# Tuning a minibinder against a Brachionus lipocalin-family protein

The target was a lipocalin/cytosolic fatty-acid binding domain-containing protein from Brachionus, or possibly one domain of it: MASELLGTWILEQSENINEYFKQLGMAANRRKVAVTIKPSVVISKSDDDLWCIAIDMKSKGTETVFRVGNEVDSSNELKYVFDIRFYFDSRKRCRSVFHFENPNKLIQKMHFIDTEESQVIIREITTDGNLLETMEMNGVQATRLFKRA

The starting design was an 80-residue minibinder: DDEDDFELLYFALENFEDMIEDGESPSEVRRVLKVIADVIGEIMKRNPDEEIEYAGERLSLKELFEIIVNEQKKIDELAQ

Backbone model:
Amino acid sequence: MASELLGTWILEQSENINEYFKQLGMAANRRKVAVTIKPSVVISKSDDDLWCIAIDMKSKGTETVFRVGNEVDSSNELKYVFDIRFYFDSRKRCRSVFHFENPNKLIQKMHFIDTEESQVIIREITTDGNLLETMEMNGVQATRLFKRA
Amino acid sequence: DDEDDFELLYFALENFEDMIEDGESPSEVRRVLKVIADVIGEIMKRNPDEEIEYAGERLSLKELFEIIVNEQKKIDELAQ
């Protein structure tokens, strides 16, 4: 399946990220630092339909490798902002299932094992050719807009 | 916990250095420097005598704070 999601994406702007991190349980002092981070995202796919979403902060990064429809461990996405043990008080065990609504809109449903909470992350291509990441938890929605590198 | 605070400071400092290497805009760097200054200030309230290693030097938190203030001044001059 050809997808415009594939590629390297540079963060252009964010909205409401502090409030989203608060829903994740992140303490205020950690949120103050976390909102300053400008990650890039690399979305790739192997010849045998194994997808990878890599979140990169140059010296640190995480990868989520998945097949569409399969449940995978996605606890690393919560670690992405805080790869330092103590900054990850909001660290939670979670699993994700990915599905496409269409070739350019990927939906990640996350389920937090210990709390039975859930969240949804939608990654889609805008009409301008940008990547829009929408994160929603507990009725709080945040966005990140990325430009193709 | 004191170790949590220092880990947060190191993470913020590393992010700042990455931004400089990448040539991020003065306004973006300024925001991060303000956050670093705030983090240092909070640590000093609980750990006034602690030292940190930064850029190959062993520094007091007060000395590190002065470095951050000087970086803010440099950024302010570039924004002119």

The site on the target had a hydrophobic patch around V33 and I37, bordered by polar N29, T36 and S59 and by positively charged residues including R30, K32, K38, K58 and K60. The binder faced it with two helices and the loop between them.

All structures and binding effects described here were computed, not measured. Each variant was compared with the parent sequence, meaning the best design up to that point. Mutations always refer to the binder.

## Opposite the target's R30 to T36 helix

The first variant, V32->Y, replaced a valine in helix 2 that rested against target T36. Carrying this mutation, the binder was predicted to attach less firmly. The model could not place it on the target with confidence, so there were no new contacts to interpret, although tyrosine may have been too bulky.

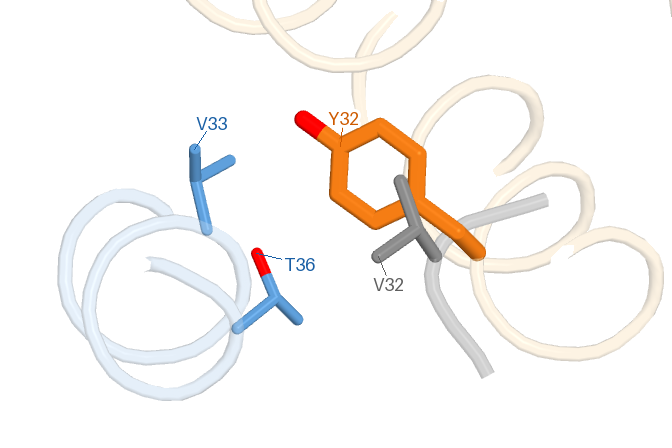
V32->Y, with the old side chain in gray, the new one in orange, and target V33 and T36 in blue. In every panel, a dashed line is a polar contact in that particular model; only those that persist from model to model count as bonds in the text.

In helix 1, A12->Q lengthened a small side chain that touched target V33. With glutamine there, the modelled binder held the target far less firmly. No reliable bound arrangement emerged, perhaps because alanine sat in a gap too narrow for a long polar group.

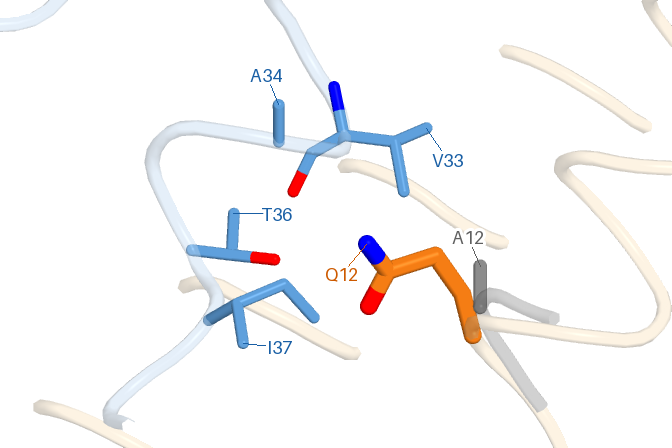
A12->Q, laid onto the parent's pose, beside target V33, A34, T36 and I37.

D4->A removed an aspartate that formed a salt bridge with target R30 but also lay near the like charge of target D89. According to the model, this likely had little effect on binding. Alanine only grazed R30, and the salt bridges from binder E7 to target R85 and binder D38 to target K32 also disappeared. Those pairs may have contributed little, or relief from repulsion may have offset their loss. The starting design remained the parent sequence.

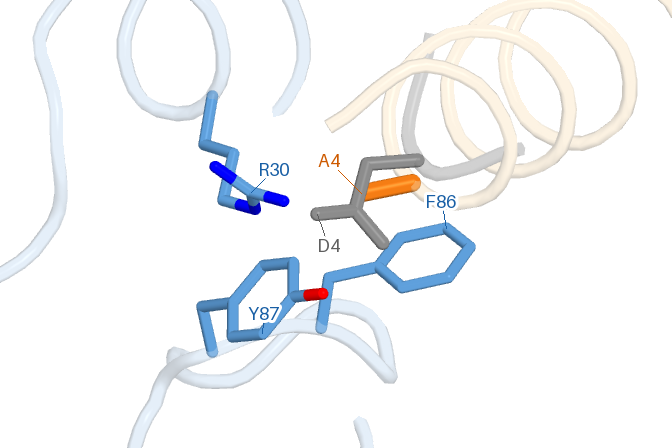
D4->A with target R30, F86 and Y87.

## Helix 1 and the target's loops

N15->Y exchanged an asparagine that hydrogen-bonded to target T36 and lay against I37. The short version from the prediction: likely much better binding. Tyrosine nestled against target I37 and K58 and hydrogen-bonded to the backbone of K38. Nearby, binder D18 gained a hydrogen bond to the target's S59 backbone, and binder E24 switched its salt bridge from K38 to K58.

Tyrosine plausibly suited this spot because its ring could cover both isoleucine and the hydrocarbon stem of lysine while its hydroxyl reached a polar partner. The variant became the parent sequence.

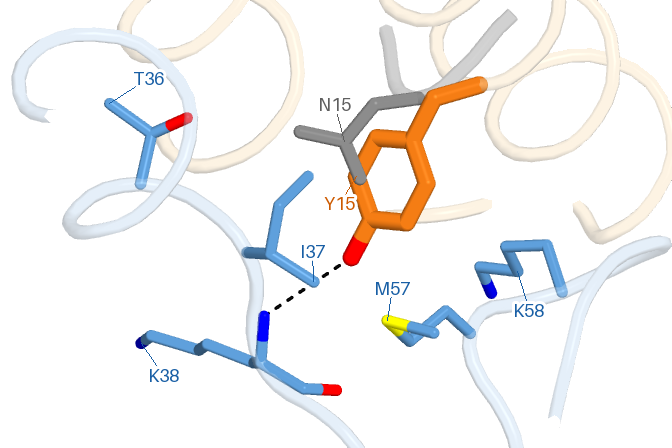
N15->Y among target T36, I37, K38, M57 and K58.

Next door, E14->P replaced a glutamate that made a hydrogen bond to target S59 and a salt bridge to K60. In the calculation, this rendered the binder far less sticky toward the target. Proline kept only a faint contact with S59. Besides removing the charge, it probably disturbed helix 1, since proline lacks the backbone hydrogen that a helix relies on.

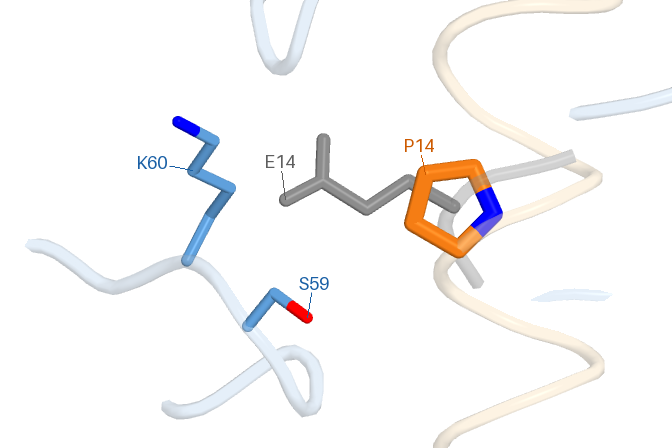
E14->P next to target S59 and K60.

D18->N neutralized an aspartate that leaned on target K58 and hydrogen-bonded to S59. Carrying asparagine, the binder was expected to attach with about equal firmness. The new residue stayed against K58 and bonded to its backbone, suggesting that hydrogen bonding served here with or without a charge. The parent sequence kept D18.

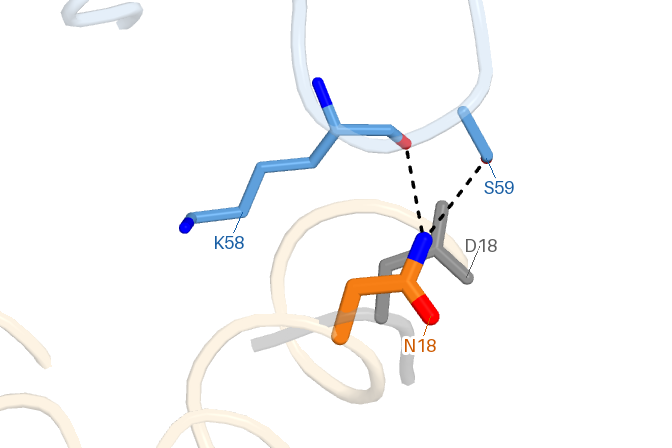
D18->N next to target K58 and S59.

## Around target V33 and its neighbours

V35->A trimmed a helix 2 valine that contacted target K32, V33 and T36. With alanine, the binder was predicted to hold the target more firmly. The smaller residue touched only V33, while binder R31 lost its contacts with target T36 and no longer sat near the like charge of target K38. Less crowding or less repulsion could explain the gain, though the contacts did not settle it. V35->A joined N15->Y in the parent sequence.

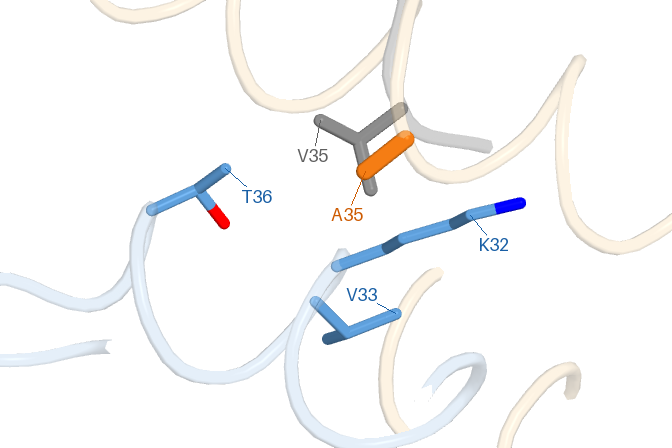
V35->A opposite target K32, V33 and T36.

F11->L changed a helix 1 phenylalanine that lay against target V33, I37, K60 and F82. Going by the model, this likely diminished binding. Leucine touched target K60 and D83 but none of the former hydrophobic partners. The broad aromatic ring apparently spanned a surface that leucine could not.

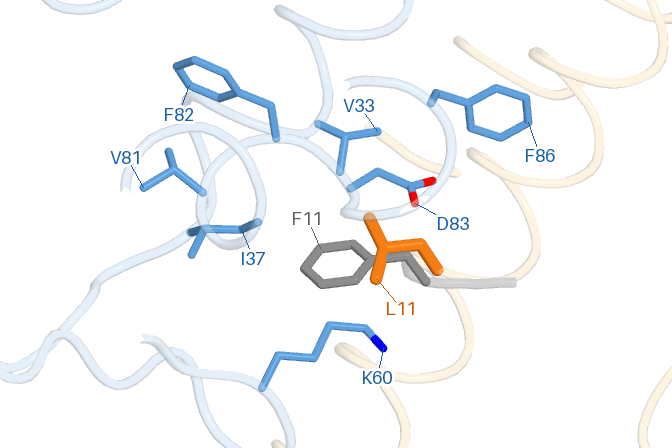
F11->L with nearby target residues, including V33, I37, K60, F82 and D83.

A12->Y put an aromatic ring in place of the alanine facing target V33. In short, the prediction was for much worse binding. The complex had no dependable geometry. With glutamine and tyrosine both faring badly despite their different chemistry, lack of room was the simplest explanation.

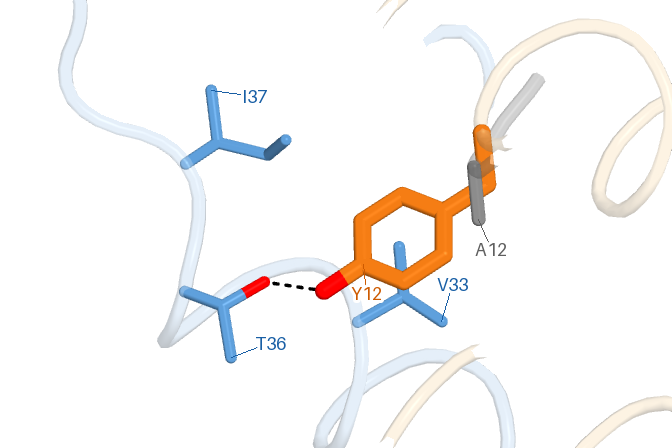
A12->Y beside target V33, T36 and I37.

E42->R reversed the charge of a helix 2 glutamate that touched target N29. The mutation left the modelled binder much less sticky. Its position on the target was too uncertain to read contacts from, but an added positive charge may have been unwelcome near target K32.

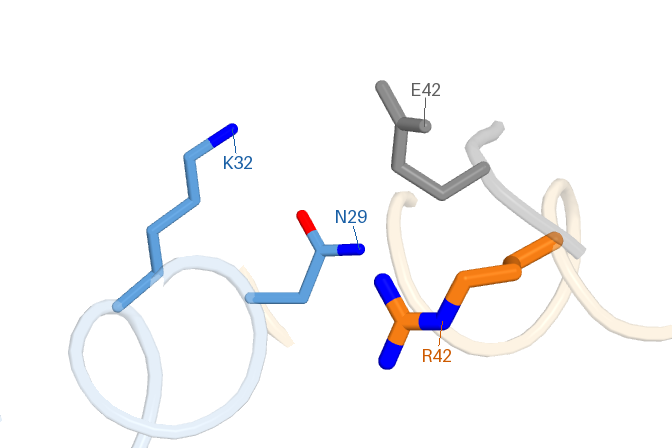
E42->R near target N29 and K32.

V32->H changed a valine that by this stage only brushed target T36. Carrying histidine, the binder was predicted to attach more firmly. The new side chain hydrogen-bonded to T36. Histidine's compact polar ring may have reached that partner where the longer tyrosine fitted poorly, although the two were tried in different parent sequences. V32->H was carried forward with N15->Y/V35->A.

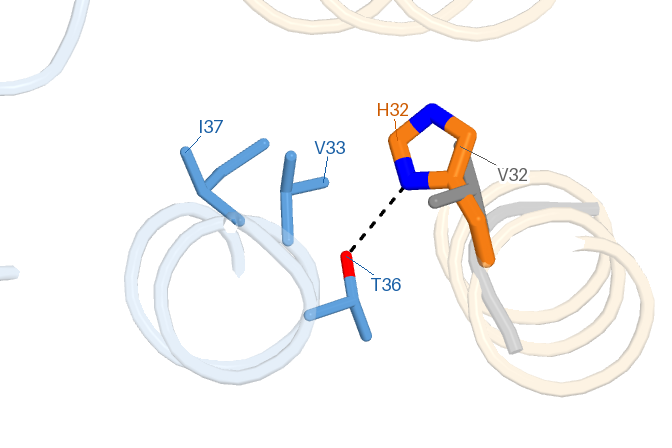
V32->H opposite target V33, T36 and I37.

## Along the contact face of helix 1

Y15->F removed the hydroxyl from the tyrosine that lay against target I37 and K58 and bonded to the K38 backbone. With phenylalanine, the computed grip on the target was far weaker. The ring still contacted I37 and K58, and touched target M57 too, but the hydrogen bond was gone. Because the two residues differ only by that hydroxyl, the bond was probably central to tyrosine's advantage.

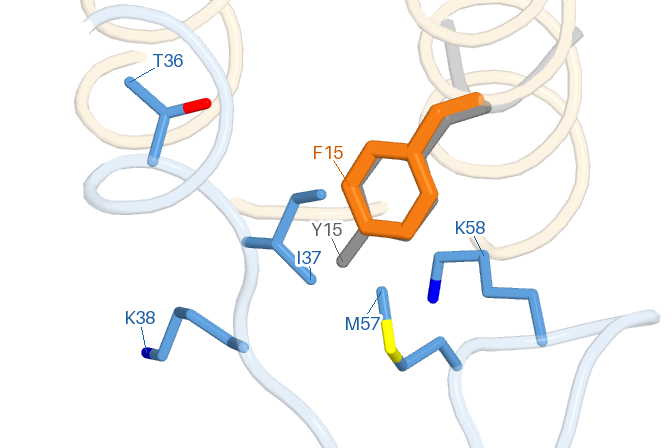
Y15->F among target T36, I37, K38, M57 and K58.

L8->F enlarged a leucine tucked against target N29, R30 and V33. The model indicated that this likely weakened binding. Phenylalanine kept R30 and V33 but lost N29, and binder F11 lost its own contact with V33. The larger ring may have upset their shared packing, a cost that a new salt bridge from binder D5 to target R30 apparently did not repay.

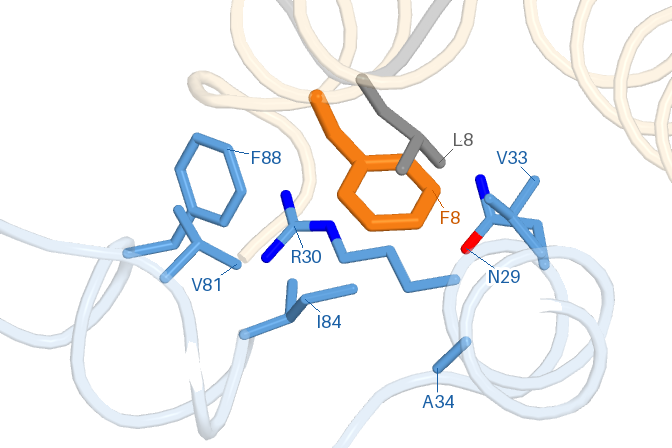
L8->F with surrounding target residues, including N29, R30 and V33.

Y15->R put a flexible, positive side chain in place of the tyrosine linking target I37, K38 and K58. The computed verdict: likely much worse binding. Arginine touched I37 and bonded to the backbone of target T36 instead of K38. Among other shifts, binder E24 lost its salt bridge to target K58. Like the original asparagine, arginine offered neither an aromatic ring nor the bond to K38, and its charge probably sat poorly among the target's lysines.

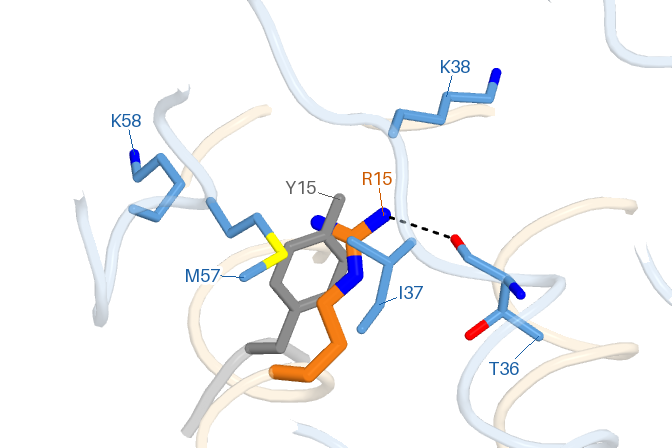
Y15->R among target T36, I37, K38, M57 and K58.

## An outer loop and the binder's N-terminal end

E50->G removed the side chain of a loop glutamate that had no lasting contact with the target. In the prediction, the binder came out about as sticky as before. Glycine made no stable contact either, as expected away from the site, though binder V39 gained a contact with target K32. The mutation was not kept.

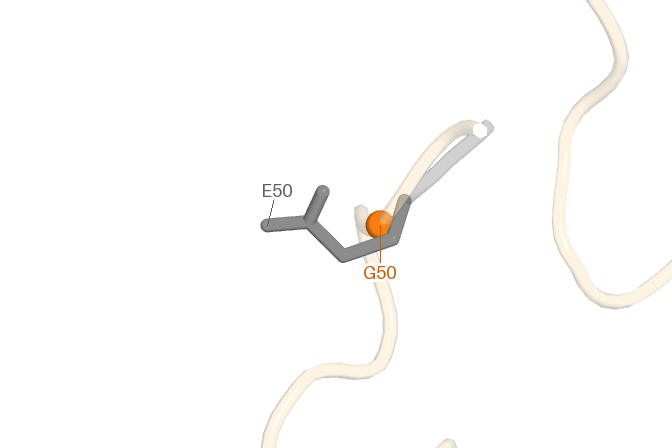
E50->G, with no target residue close enough to be drawn.

D4->M replaced an aspartate that now lay against target F86 and used its own backbone to hydrogen-bond to target R30. Carrying methionine, the binder was expected to attach about as firmly. The new side chain rested on R30. Since alanine had also made little difference, this position seemed tolerant, and the parent sequence stayed unchanged.

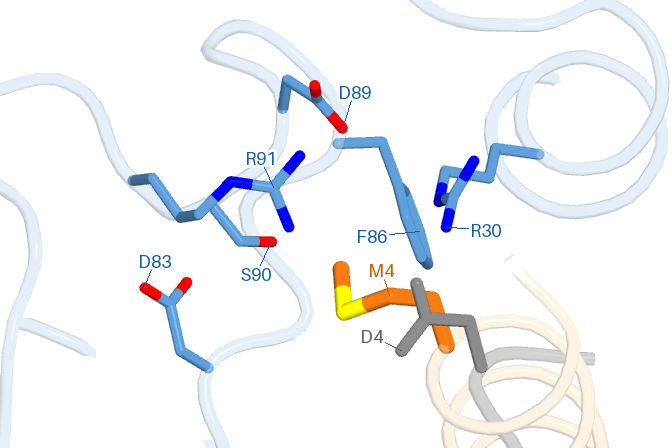
D4->M with nearby target residues, including R30, F86 and D89.

## The whole interface

The best design carried N15->Y/V32->H/V35->A. It was predicted to bind far better than the starting design, with a confidently modelled interface.

Its sequence was: DDEDDFELLYFALEYFEDMIEDGESPSEVRRHLKAIADVIGEIMKRNPDEEIEYAGERLSLKELFEIIVNEQKKIDELAQ

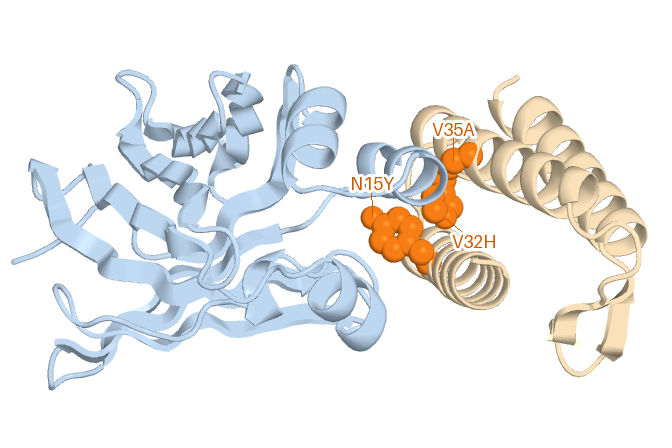
The final complex, with the target in pale blue, the binder in pale orange, and the side chains changed by N15->Y/V32->H/V35->A as orange spheres.

The predictions favored a binder whose first helix carried most of the interface. That meant leucine at position 8, phenylalanine at 11 and a small alanine at 12 around target V33. Above all, it meant tyrosine at 15, with its ring against target I37 and K58 and a hydrogen bond to the K38 backbone. On helix 2, they favored histidine at 32 to bond with target T36, and a small side chain at 35.

Around this core, the favored design met the target's lysines with acidic residues: binder E14 paired with K60, D22 and E24 with K58, and E42 with K32, although D22 and E24 were never varied. Binder positions 4, 18 and 50 tolerated the mutations tried. The changes to avoid, as far as the predictions went, were extra bulk at 8 or 12, leucine at 11, proline at 14, tyrosine at 32, arginine at 15 or 42, and loss of the hydroxyl at 15.